# A minibinder for an archaeal dCTP deaminase, substitution by substitution

Our target was an archaeal dCTP deaminase, an enzyme of nucleotide metabolism.

Target sequence: MILSDFDIKSMVSQKRLTIEPLTDDSIRENGIDFRLADEVARHKAFDESFVLDPTDENMIKGSYKLDKTLKEIVINPHEQVLLSTYESISMPDDVAGFVELRSTWARHGLSMPPTIIDAGFNGTITLEVVNNAPYKILLRPGQRFAHIILEKLNNKTGKVYNGNYNMQKGIKLPQVLGKN

The site combined strands, a short helical stretch and loops, with hydrophobic side chains bordered by charged ones. Against it lay a helical minibinder of 69 residues.

Starting binder: MNKAQARRVYRWSRRKLLRHFAETITPRQARAARRARRRFERALDAQGEMSYEEVMAFILELFLILLNN

The binder's first helix ran along the target's M112, P113, P114 and I116. Its third helix crossed the target's F98 and I149, reaching S103 at one end and E151 at the other. Every substitution was in the binder, and any residue numbered above 69 belongs to the target. All structures and binding outcomes here were computed, and none was measured.

## 1. W12Y and N68Y

Against the starting sequence, our first working design, W12Y with N68Y was predicted to lose heavily on binding. In the first helix, W12 had rested on the target's M112 and P113, while tyrosine reached only P113. In the binder's tail, Y68 kept hydrogen bonds to E151 and K152 and added one to the target's M1, but let go of L153 and N154. Either substitution could have been responsible, and neither was kept.

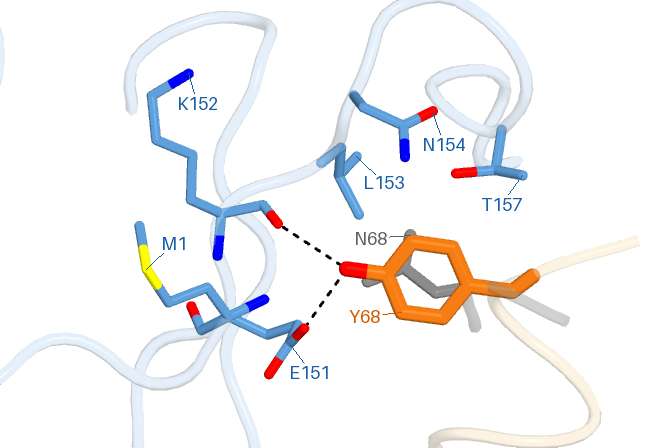
N68Y, with the old side chain gray, the new one orange, and target residues including E151, K152 and N154 blue. In every panel, a dashed line is a polar contact in that particular model; only those that persist from model to model count as bonds in the text.

## 2. Y52R

The Y52R variant, set against the working design, was a weaker binder in the prediction. From the third helix, tyrosine had touched the target's L101, S103 and A106 and hydrogen-bonded to the L101 backbone. Arginine retained only A106, and the neighbouring binder residue E53 lost hold of S103. The rigid ring probably filled this corner and placed its hydroxyl in a way a flexible chain could not imitate.

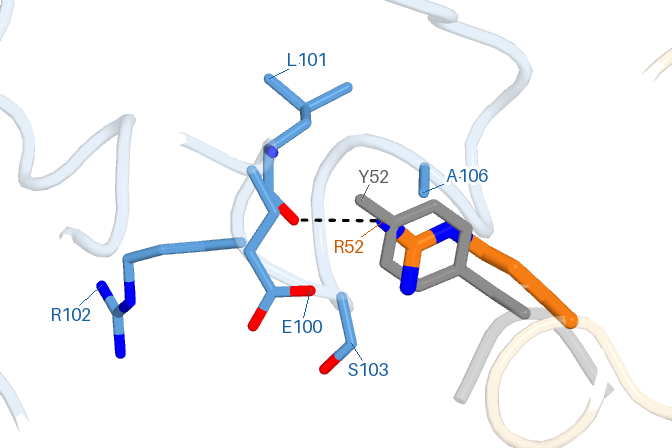
Y52R beside the target's L101, S103 and A106.

## 3. L60R

Under L60R, the predicted affinity moved downward. Midway along the third helix, leucine had lain against the target's F98 and I149. Arginine kept both contacts and even added a salt bridge to E100. Presumably, putting a charge on that hydrophobic surface cost more than the bridge repaid.

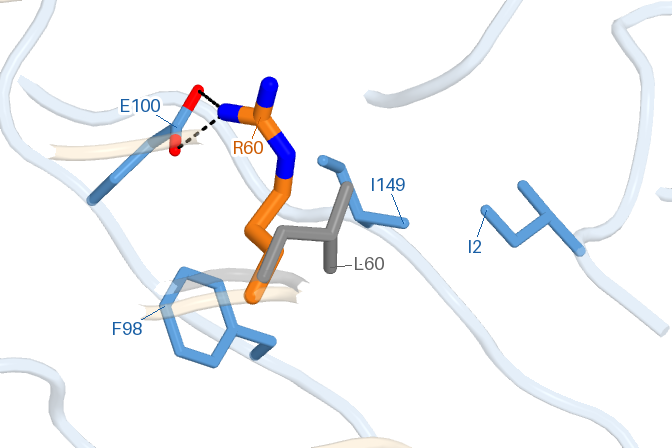
L60R with the target's F98, E100 and I149.

## 4. W12S and L60M

The variant with W12S and L60M was predicted to bind less avidly than the working design. Serine made no lasting contact where tryptophan had covered the target's M112 and P113, whereas methionine preserved leucine's partners, F98 and I149. That pointed toward the missing ring, although the substitutions were not tested separately.

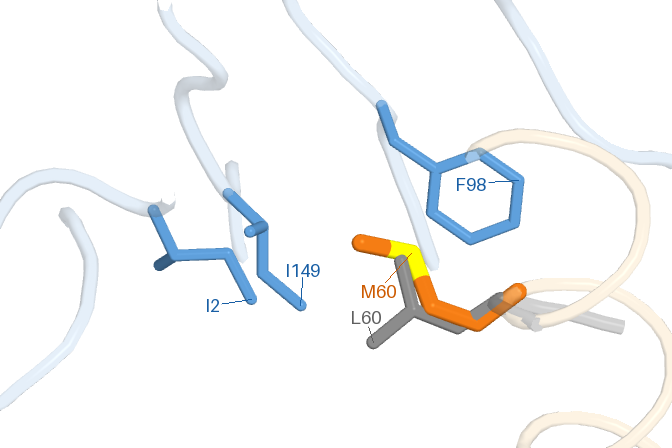
L60M with the target's I2, F98 and I149.

## 5. A30R

The computed binding outcome for A30R, compared with the working design, was a wash. This position sat in the second helix, where neither alanine nor arginine engaged the target. The starting sequence remained the working design.

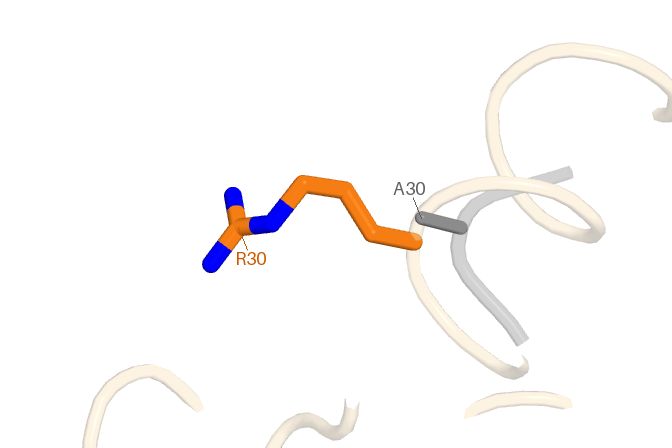
A30R, with no target residue near enough to be drawn.

## 6. F63S

Adding F63S to the binder was expected to make binding weaker. This third-helix phenylalanine had spanned the target's F98 and I116, and serine reached only F98. The binder's F21 picked up I116, while its N68 lost hydrogen bonds to K152 and N154. A small polar group seemed a poor replacement for a ring bridging hydrophobic residues.

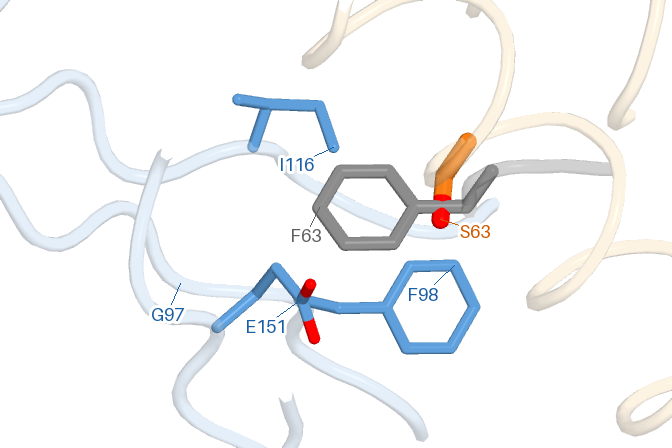
F63S near the target's F98 and I116.

## 7. N68H

Against the working design, N68H won on predicted binding. Asparagine had hydrogen-bonded to the target's E151, K152 and N154. Histidine kept only the bond to E151 and lay against E151 and L153. Its ring may have suited the glutamate's surroundings, but the contacts did not clearly explain the gain. N68H entered the working design.

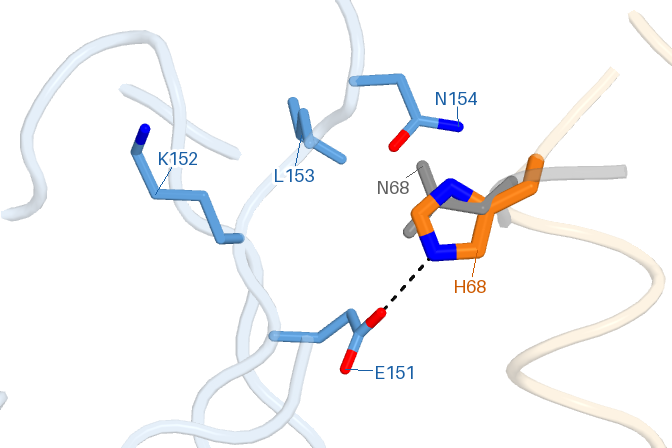
N68H beside the target's E151, K152, L153 and N154.

## 8. H20L and H68N

The variant with H20L and H68N was predicted to be a far weaker binder than the new working design. It could not be placed reliably on the target, so there were no new contacts to read. H68N undid the previous gain, and H20L removed a first-helix histidine that had touched I116 and hydrogen-bonded to D118. Leucine could not supply that bond, which plausibly deepened the loss. Both were dropped.

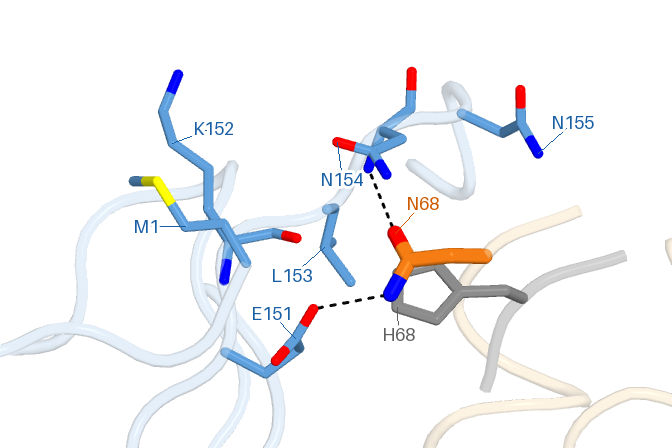
H68N with the target's E151, L153 and N154.

## 9. V9I

Under V9I, the modelled affinity moved upward. Valine, in the first helix, had made no persistent contact, but isoleucine reached the target's M112. One extra carbon apparently extended the hydrophobic interface, even as the binder's K16 and M56 eased off P114 and E100, respectively. V9I joined N68H in the working design.

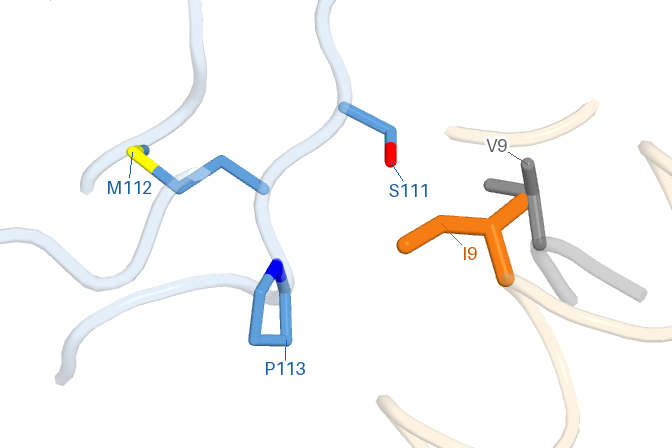
V9I beside the target's S111, M112 and P113.

## 10. L60V

The L60V variant was expected to bind far less avidly than the working design. Valine still touched the target's F98 but fell short of I149, and contacts shifted around the binder's W12, K16 and I59. Being hydrophobic was evidently not enough here. Reach probably mattered, and valine's poorer fit to a helix may have added to the cost.

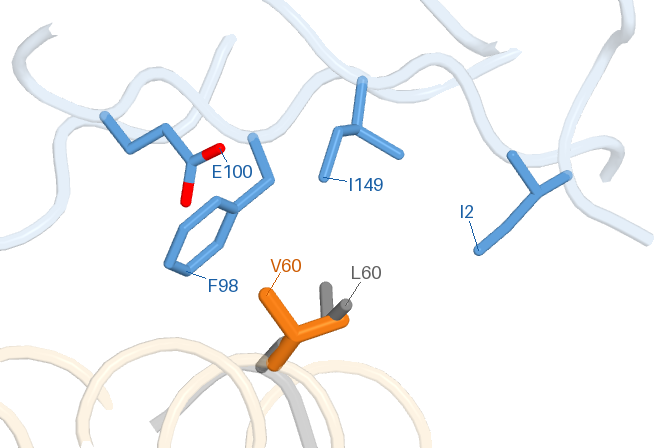
L60V facing the target's F98 and I149.

## 11. A46R

For A46R, the predicted binding outcome against the working design was a draw. Neither side chain at this second-helix position held on to the target, so the new charge presumably had little to act on. Alanine stayed.

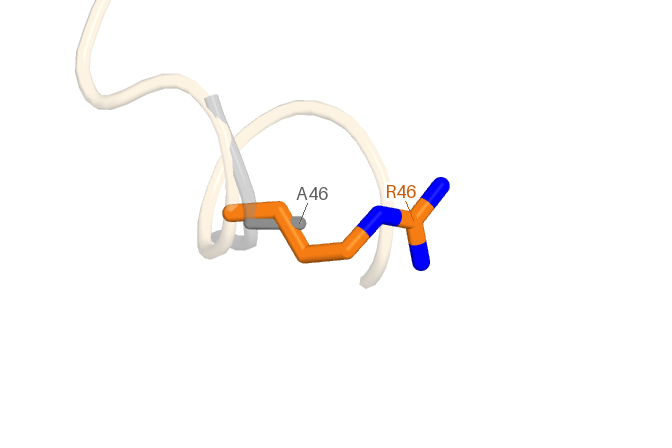
A46R, too far from the target for any of its residues to appear.

## 12. K16R and E53K

Adding K16R and E53K was expected to weaken binding. In the first helix, arginine preserved lysine's contact with P113 and salt bridge to E128, but lost the hydrogen bond to the P114 backbone. In the third, K53 touched S103 but gave up glutamate's salt bridge to the target's R107, putting like charges near each other. Either change could have explained the result, and neither was retained.

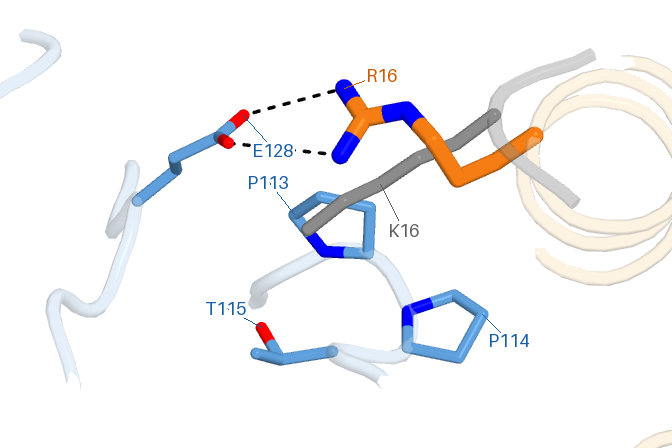
K16R among the target's P113, P114 and E128.

## 13. L64F

Against the working design, L64F lost on modelled binding. Late in the third helix, leucine had leaned on the target's E151. Phenylalanine kept that contact and added the target's I2, while the binder's L17 lost P114. The bulkier ring may have nudged the binder out of position, though the contacts left the cause uncertain.

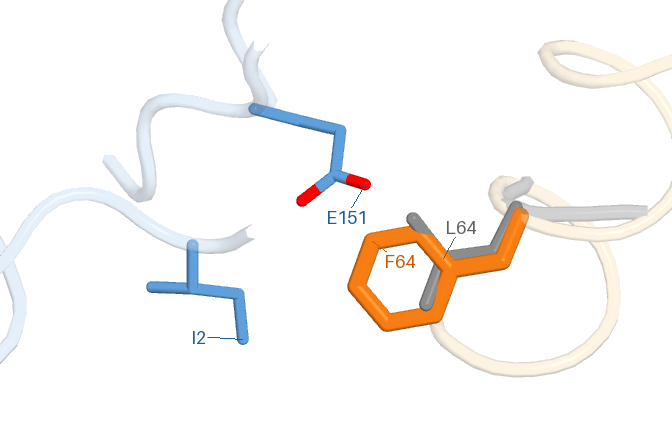
L64F next to the target's I2 and E151.

## 14. I9M and I59A

The variant with I9M and I59A, set against the working design, was a stronger binder as modelled. Methionine reached the target's P113 as well as M112, while alanine, in the third helix, kept F98 and released P114. The binder's Y52 also traded S103 for S111 and gained a hydrogen bond to the M112 backbone. Lengthening one side chain and shortening another may have seated this target loop better, but neither could be credited alone. Both were carried forward.

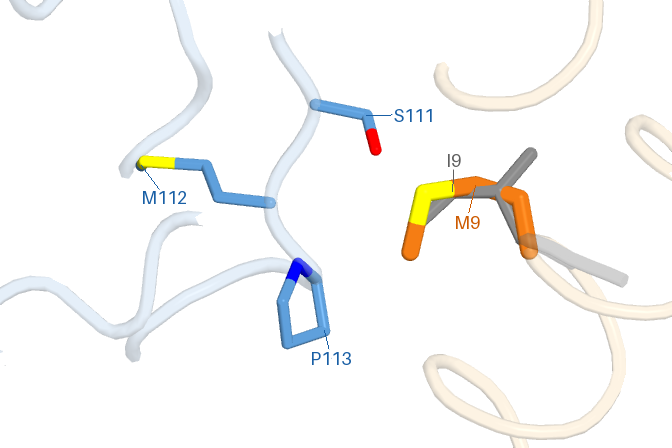
I9M alongside the target's S111, M112 and P113.

## 15. L67V

Under L67V, the predicted affinity did not appreciably move. At the end of the third helix, leucine had touched the target's A96, E151 and L153, and valine kept only L153. The binder's F63 gained A96, G97 and E151, perhaps making up the difference. Leucine was retained.

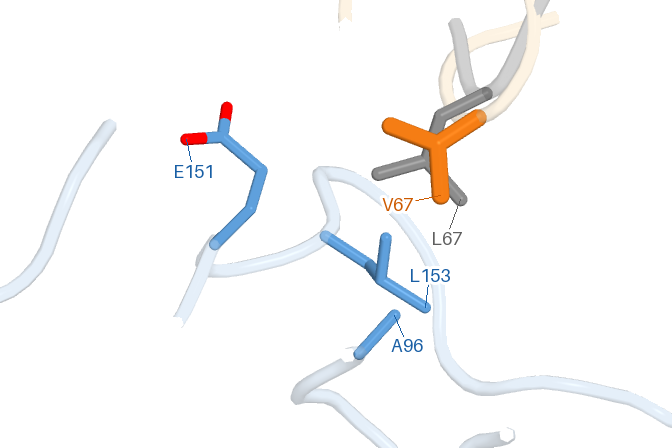
L67V near the target's A96, E151 and L153.

## What this target wanted

The best design carried V9M, I59A and N68H, and was predicted to bind far better than the start.

Final binder: MNKAQARRMYRWSRRKLLRHFAETITPRQARAARRARRRFERALDAQGEMSYEEVMAFALELFLILLHN

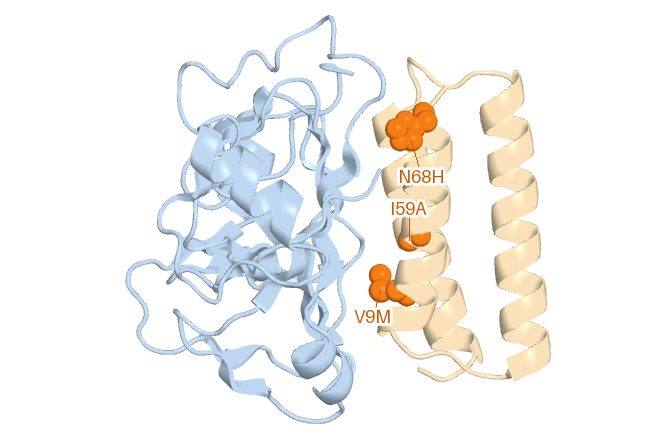
The final complex, with the target pale blue, the binder pale orange, and side chains that differ from the start as orange spheres.

The predictions favored a hydrophobic centre, with the binder's L60 long enough to span F98 and I149, and its aromatic F63 bridging F98 and I116. Along the target loop around P113, they favored a longer hydrophobic side chain at binder position 9, best as methionine paired with alanine at 59, and probably the large ring of W12.

Around that centre, they favored the binder's Y52 bonding to the target backbone and H68 beside E151. The binder's K16, H20 and E53 also looked worth keeping, though that evidence came only from paired substitutions.

The changes to avoid, by these predictions, were charge or shortening at binder position 60, a small polar residue at 63, arginine at 52 and an aromatic ring at 64. Position 67 tolerated valine, and arginines at 30 and 46, away from the interface, offered no predicted benefit.